Side-chain swaps in a nanobody directed at a BrnT family toxin

The target was a BrnT family toxin from Actinomycetes, possibly a single domain of the full protein, and the binder was a nanobody (VHH) of 118 residues.

Target sequence: MGSPADAEFLEIDERNELHITKHGITAAELEQVFENYPVWAPNRRGRTATYLMVGRTFGGRPVIAAVFYDEMRRVVRPISVRECTQAEINKWL

Starting nanobody sequence: QVQLQESGGGLVQPGGSLRLSCIASGRTSSISVIGWFRQVPGKERTFVSGIGWRRGLTYYVNSVKGRFTISRDRAKNTVYLQMNSLKPEDTAVYYCAANLGTRGYDYWGQGTQVTVSS

A model of the two together, with the target as the first chain:
Amino acid sequence: MGSPADAEFLEIDERNELHITKHGITAAELEQVFENYPVWAPNRRGRTATYLMVGRTFGGRPVIAAVFYDEMRRVVRPISVRECTQAEINKWL
Amino acid sequence: QVQLQESGGGLVQPGGSLRLSCIASGRTSSISVIGWFRQVPGKERTFVSGIGWRRGLTYYVNSVKGRFTISRDRAKNTVYLQMNSLKPEDTAVYYCAANLGTRGYDYWGQGTQVTVSS
């Protein structure tokens, strides 16, 4: 099984954008996190091919996202996105 | 290690333009983002703009959007900040910095002074 670190694209479209941005993280900010070498971890609470993407925007804002990885298309699709808590910063960043 | 060297600062009148350069050397393949920061004496450095190393994604803080353009010359390992329509409040020491991932900006240049005054 391939790693989401090999993903080429972050997929945000009309089907998922409203849901994933409801906590104040914009699509543009999430693209920055994807670009900025984030940490990837399996999401034990999610289905197979579900991961955590944890990283920072270019300005330093810490973000954690649950994502689905489509290995065949090399696409990461966000499910939920929010700012990290301090505990998550300490653990991952 | 990564070394960064800024250049292109100077004295310019309001409404003028300057182009800053940031040359990266050393282990540049590790770089994720190059960011420009600025610092006024007695205050913390503040983020201005950044460019991703992998795909070239750019970002600007609102106060410089539309006036500043960040770009990269891949052949020269150089990042530029084109600063147009300069205002006195843009006066600062400008630093480029390299972000290697989740830990933020670990490597910094020595800074270049930009002064906007009539």

The site on the toxin centred on an acidic helical stretch (E31, Q32, F34, E35) and the loop after it (N36, Y37, P38), with R56, F58, G59 and L93 nearby. Nothing was measured experimentally: all structures and effects on binding were computational predictions. Residues were numbered sequentially along each chain, without an antibody numbering scheme. A script chose the swaps, all in the nanobody, and each candidate was compared with its parent sequence, the best design up to that point.

1. G101H, in CDR3, ranked about the same as the parent sequence. The glycine had only grazed toxin N36 and Y37, whereas the histidine rested against Y37. Nanobody R54 also gained a hydrogen bond to the toxin backbone at A7, and nanobody Y105 met toxin F58. The added contacts brought no clear advantage, and the swap was not kept.

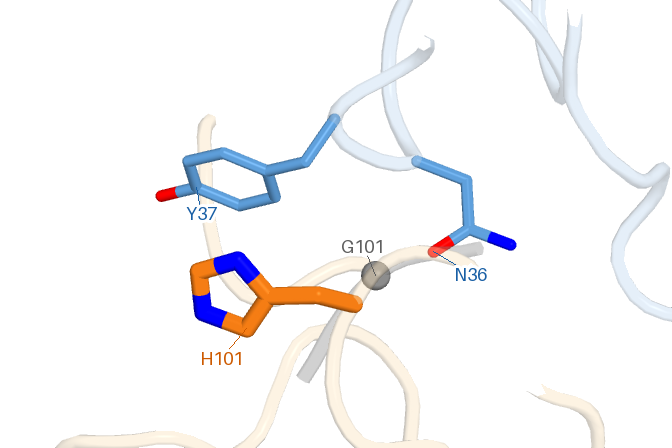
G101H beside toxin N36 and Y37, with the old side chain gray, the new one orange and the toxin's residues blue. Only one of the repeated predictions is pictured each time, with dashes for its possible hydrogen bonds; the description keeps to bonds found in a majority of the models.

2. The CDR2 swap L57K ranked worse and was dropped. The leucine had lain against toxin E31, Q32, E35 and F58, but the lysine retained only E35, and nanobody R55 lost its salt bridge to E31. A positive charge might have seemed suited to this acidic helix, yet the position appeared to need a compact nonpolar side chain that could also reach the aromatic ring.

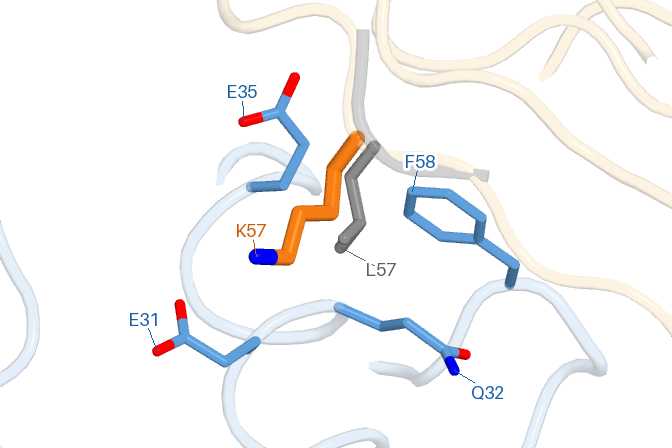
L57K with toxin E31, Q32, E35 and F58.

3. Together, W53T in CDR2 and D106G in CDR3 ranked better. Tryptophan and threonine alike made only marginal contact with toxin E35, and neither residue at position 106 touched the toxin consistently, so the contacts did not explain the gain. Shedding a bulky ring or a negative charge near an acidic site could have helped, but the swaps were not tested separately. Both entered the parent sequence.

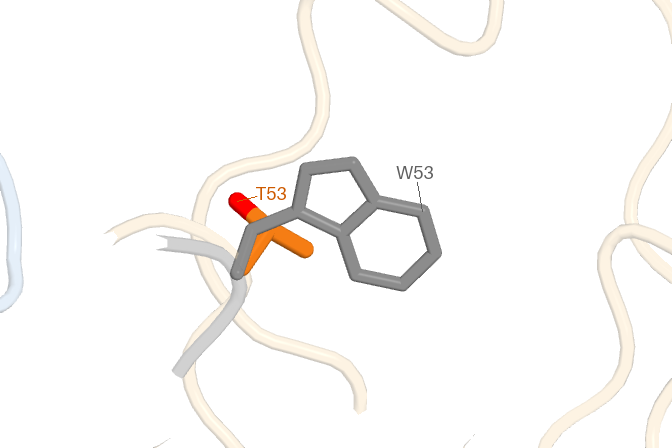
W53T, with no toxin residue near enough to be drawn.

4. The CDR2 pair G50R and G52N ranked far worse and was discarded. Both glycines had sat at the fringe of toxin F58, with G52 also near E35. The candidate could not be placed on the toxin with confidence, so its contacts were unknown. Larger side chains may have crowded a close approach or distorted the loop.

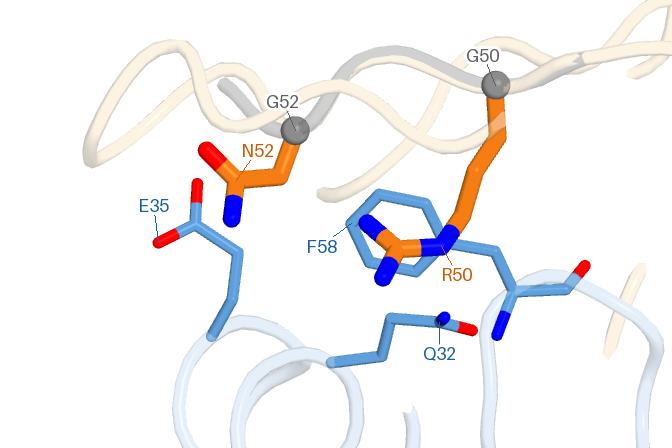
G50R and G52N laid onto the earlier design's pose, with toxin Q32, E35 and F58.

5. With S32T in CDR1, the design ranked better. Threonine kept the serine's hydrogen bond to toxin N36 and its contact with Y37. Since the partners were unchanged, the benefit may have come from the added methyl group, which could steady the hydroxyl or fit more snugly beside the ring. The swap joined W53T and D106G in the parent sequence.

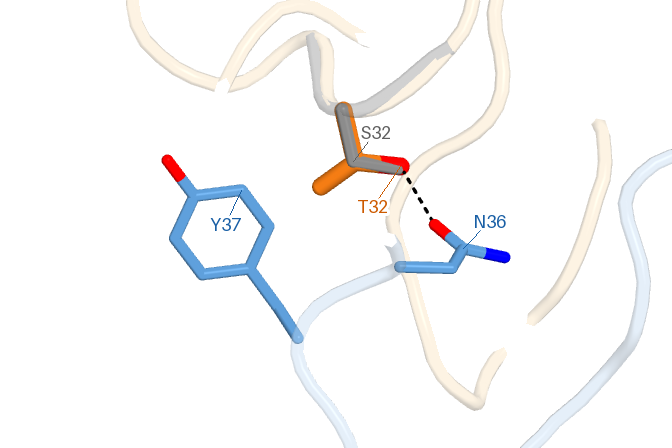
S32T next to toxin N36 and Y37.

6. R54T, in CDR2, ranked far worse. The arginine had hydrogen-bonded to the toxin backbone at A7 and F34, lain along F34, E35 and Y37, and bonded to E35 through its own backbone. Threonine offered only a hydrogen bond to Y37. Nanobody G56 also lost its backbone bond to toxin E35, and nanobody Y59 left toxin F58. The shorter side chain probably could not span this surface, and arginine stayed.

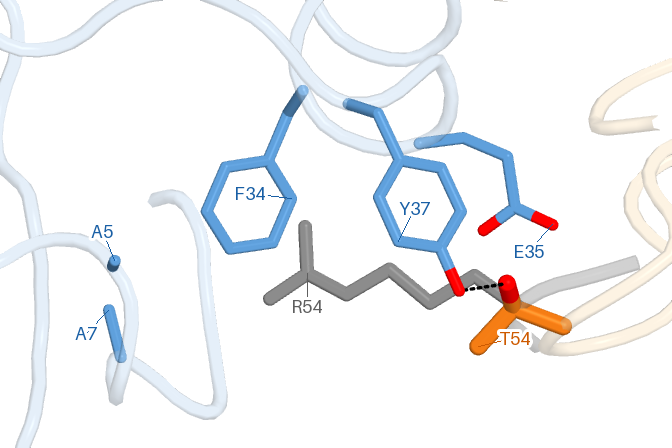
R54T among toxin A5, A7, F34, E35 and Y37.

7. The candidate carrying L57F in CDR2 ranked worse. Phenylalanine preserved the leucine's contacts with toxin E31, Q32, E35 and F58 and added a backbone hydrogen bond to E35, while nanobody Y59 reached toxin A28. These contacts gave no reason for the decline, although a rigid ring may have fitted less comfortably. Leucine was retained.

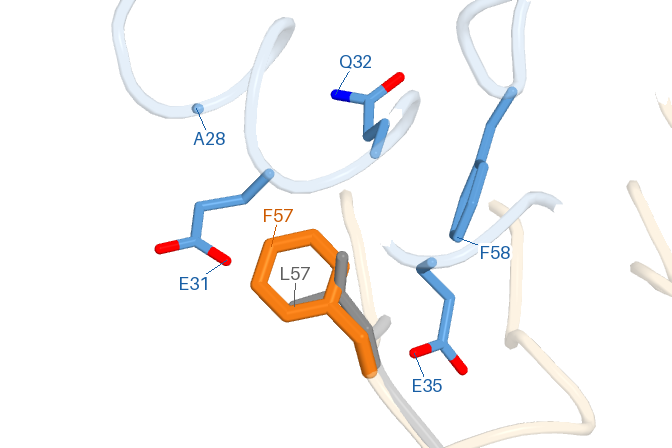
L57F with toxin A28, E31, Q32, E35 and F58.

8. Combining G50D and I51L in CDR2 gave a candidate that ranked far worse. The aspartate pressed against toxin F58, which the glycine had only brushed, while position 51 remained peripheral. Nanobody R54 gained a backbone hydrogen bond to toxin Y37, but framework F47 lost toxin F58 and G59, and nanobody V33 lost toxin N36. A carboxylate against a nonpolar ring could have disrupted that patch, though its effect was not isolated. Neither swap was kept.

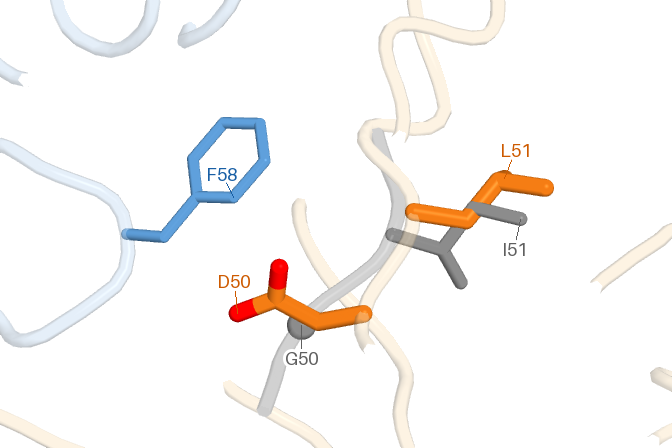
G50D and I51L near toxin F58.

9. Y59F, in CDR2, left the ranking essentially unchanged. Either ring lay against toxin Q32 and F58, which suggested that the aromatic surface made the contact and the hydroxyl added little. The parent sequence kept its tyrosine.

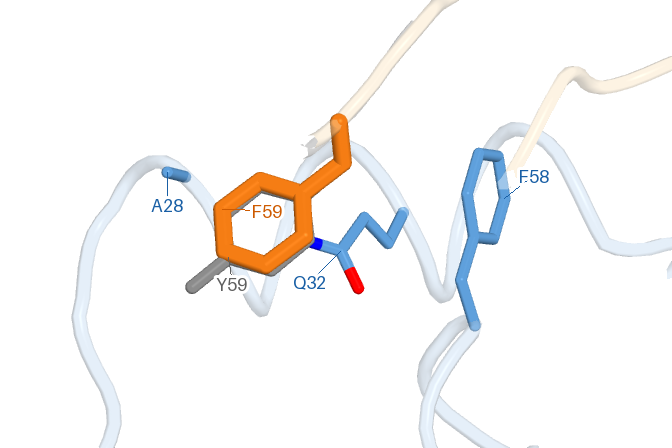
Y59F with toxin A28, Q32 and F58.

10. V33S, in CDR1, ranked far worse and was rejected. Valine had nestled against toxin N36 and F58, whereas serine hydrogen-bonded to N36 and still touched F58. New contacts also formed from nanobody T32, Y59 and T102 to toxin N36, A28 and V39, respectively. These gains apparently could not replace the valine's nonpolar bulk beside the phenylalanine.

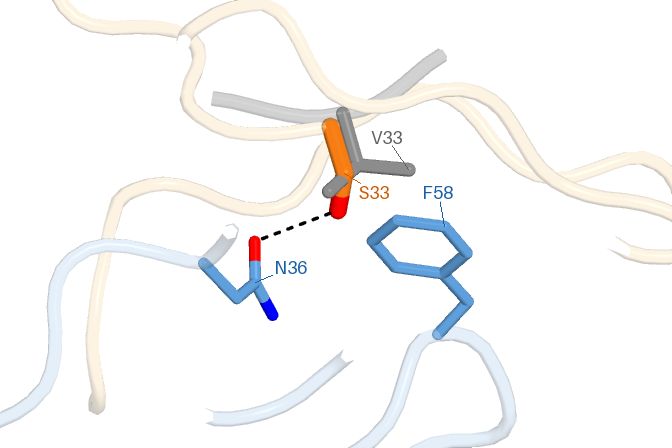
V33S beside toxin N36 and F58.

11. L57I in CDR2 with Y105N in CDR3 ranked far worse. Isoleucine held toxin E35 but lost E31, Q32 and F58, and asparagine made no lasting contact where tyrosine had hydrogen-bonded to the F58 backbone. Nanobody T102 lost its hold on toxin R56 and L93, although nanobody R55 gained a bond to the toxin's E8 backbone and Y59 met toxin A28. With contacts lost in both loops, neither swap could be blamed alone, and both were dropped.

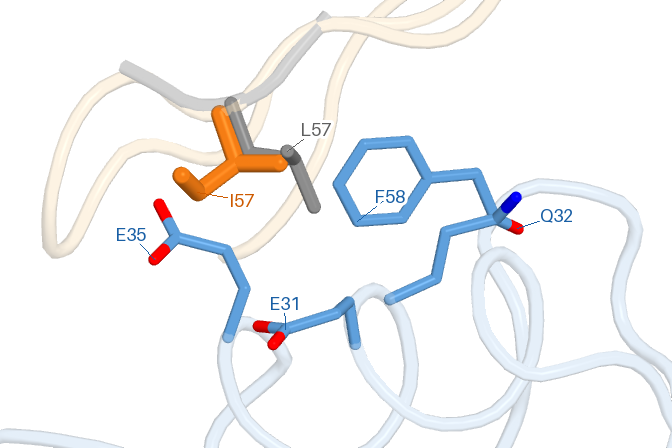
L57I with toxin E31, Q32, E35 and F58.

12. The CDR2 swaps R55Y and L57F together ranked far worse and were set aside. Tyrosine kept the arginine's backbone bond and contact with toxin E35, but lost F34 and the salt bridges to E31 and E35. The phenylalanine now touched only E35. Elsewhere, nanobody Y59 met toxin A28 and nanobody N99 hydrogen-bonded to toxin N36. Because L57F alone had cost less, removing the positive charge from the acidic helix probably deepened the loss.

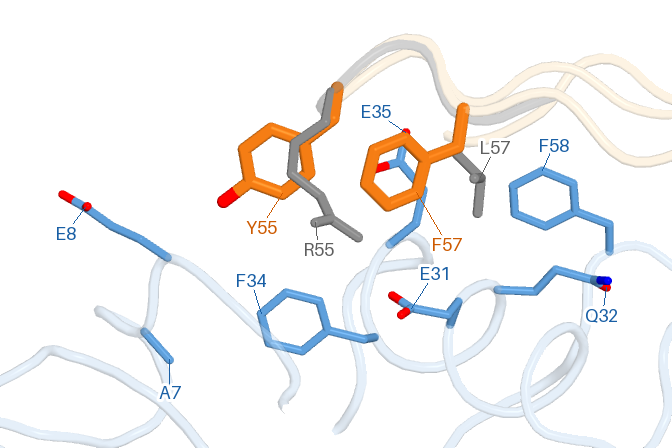
R55Y and L57F with toxin A7, E8, E31, Q32, F34, E35 and F58.

13. N99R, in CDR3, ranked far worse. The asparagine had made only glancing contact with toxin N36, while the longer arginine brought its positive charge close to toxin R56. Repulsion between like charges was a likely cause, and the parent sequence was unchanged.

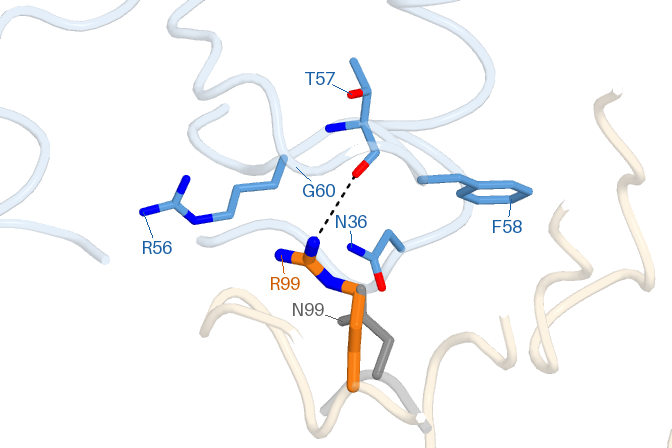
N99R near toxin N36, R56, T57, F58 and G60.

14. Pairing T32V in CDR1 with N99S in CDR3 produced a candidate that ranked far worse. Valine, shaped like threonine but lacking its hydroxyl, touched toxin N36 and Y37 without hydrogen-bonding to N36, which bonded to the new serine instead. Nanobody G56 lost its backbone bond to toxin E35, and nanobody Y59 lost toxin F58. The relocated hydrogen bond may have been a poor substitute, but either swap could have contributed, and neither was carried forward.

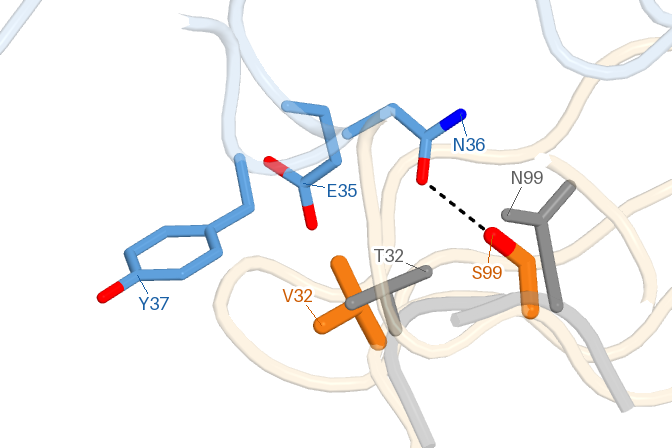
T32V and N99S with toxin E35, N36 and Y37.

15. I51L with R54T, both in CDR2, ranked worse and was not adopted. Position 51 again stayed at the edge of toxin F58. The threonine made backbone-mediated hydrogen bonds with toxin E35 but lacked the arginine's reach to A7, F34 and Y37. The decline was milder than with R54T alone, perhaps because the loop stayed tied to E35, though the leucine's contacts did not show why.

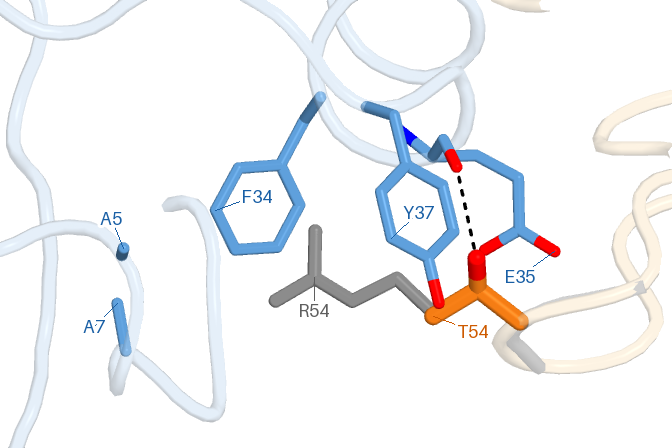
R54T with toxin A5, A7, F34, E35 and Y37.

16. T32A in CDR1 and L57I in CDR2 jointly ranked worse. Alanine touched toxin N36 and Y37 but could not supply the hydrogen bond, and isoleucine kept toxin E35 and F58 while losing E31 and Q32. Nanobody Y59 left toxin F58, whereas nanobody R54 gained a bond to the toxin's E35 backbone and T102 reached toxin V39. The missing hydroxyl and the altered branching were both plausible causes, and both swaps were discarded.

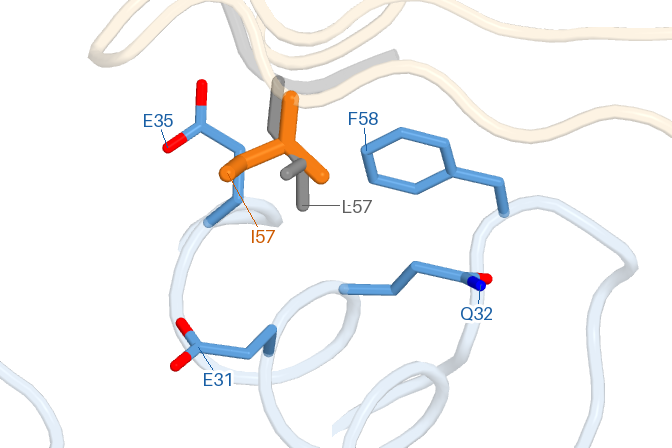
L57I beside toxin E31, Q32, E35 and F58.

17. The CDR3 swap G104D ranked far worse. The aspartate formed a salt bridge with toxin R56, which the glycine had scarcely reached, so the contacts did not account for the result. The loop may have depended on glycine's backbone freedom, or stripping water from the charges may have cost more than their pairing returned. Glycine remained.

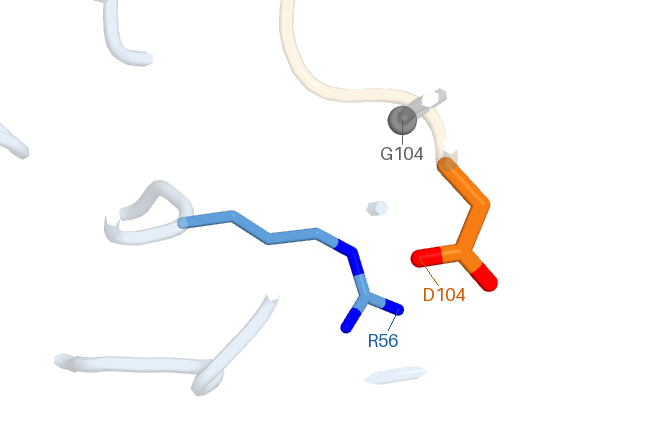
G104D next to toxin R56.

18. T32I in CDR1 combined with T102L in CDR3 ranked far worse. Isoleucine met toxin N36 and Y37 without the hydrogen bond. T102 had rested on toxin P38 and L93 and bonded through its backbone to R56, but leucine only skimmed Y37, V39 and L93. Nanobody R54 also lost toxin Y37, and nanobody G56 lost its bond to toxin E35. The larger side chains may have loosened the fit, in proportions that could not be separated, and neither was kept.

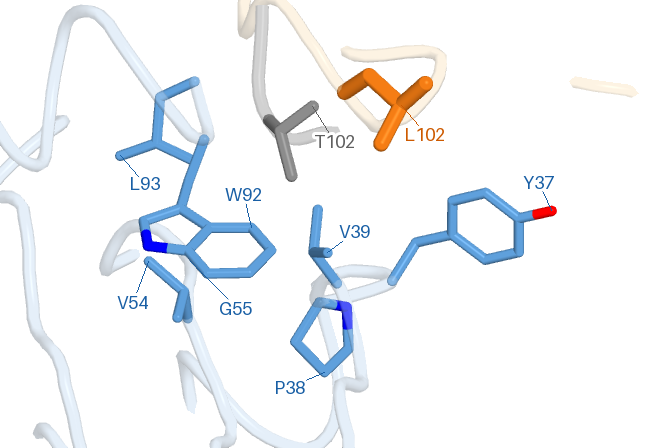
T102L with toxin Y37, P38, V39, V54, G55, W92 and L93.

The best design overall was candidate 5, which carried S32T, W53T and D106G. It ranked far better than the starting nanobody, and its interface was predicted with confidence.

Final nanobody sequence: QVQLQESGGGLVQPGGSLRLSCIASGRTSSITVIGWFRQVPGKERTFVSGIGTRRGLTYYVNSVKGRFTISRDRAKNTVYLQMNSLKPEDTAVYYCAANLGTRGYGYWGQGTQVTVSS

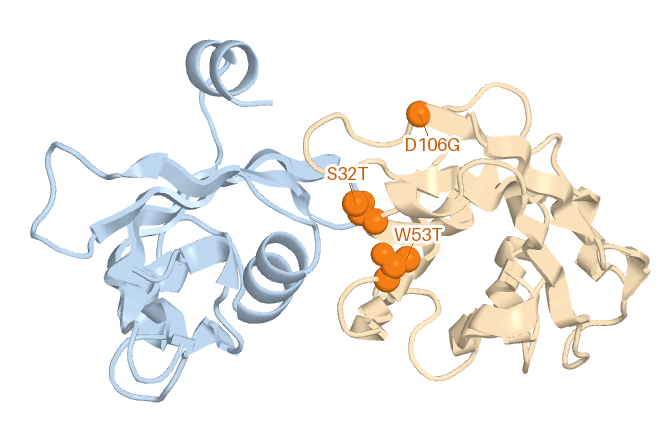
The final complex, with the toxin pale blue, the nanobody pale orange and the side chains that differ from the start as orange spheres.

Against the toxin's acidic helix, the predictions favored a CDR2 with long, basic side chains at nanobody positions 54 and 55, the first reaching the toxin backbone and the second pairing with E31 and E35. They preferred leucine at 57, bridging that helix and toxin F58, over lysine, phenylalanine and probably isoleucine. Around F58 they favored nonpolar surface, supplied by nanobody V33, F47 and either tyrosine or phenylalanine at 59. Toxin N36 and Y37 were best served by a small hydroxyl-bearing residue at nanobody position 32, preferably threonine. Nanobody T102 and Y105 held the region around toxin R56 and F58, although they were changed only alongside other swaps.

The predictions disfavored arginine at nanobody position 99, aspartate at 104 and, on the evidence of paired swaps, replacing the glycines at 50 and 52. They favored T53 and G106 as a pair, for reasons the contacts left open. An added hydrogen bond or salt bridge did not by itself improve predicted binding, and the candidates that ranked better were those that left the main contacts in place.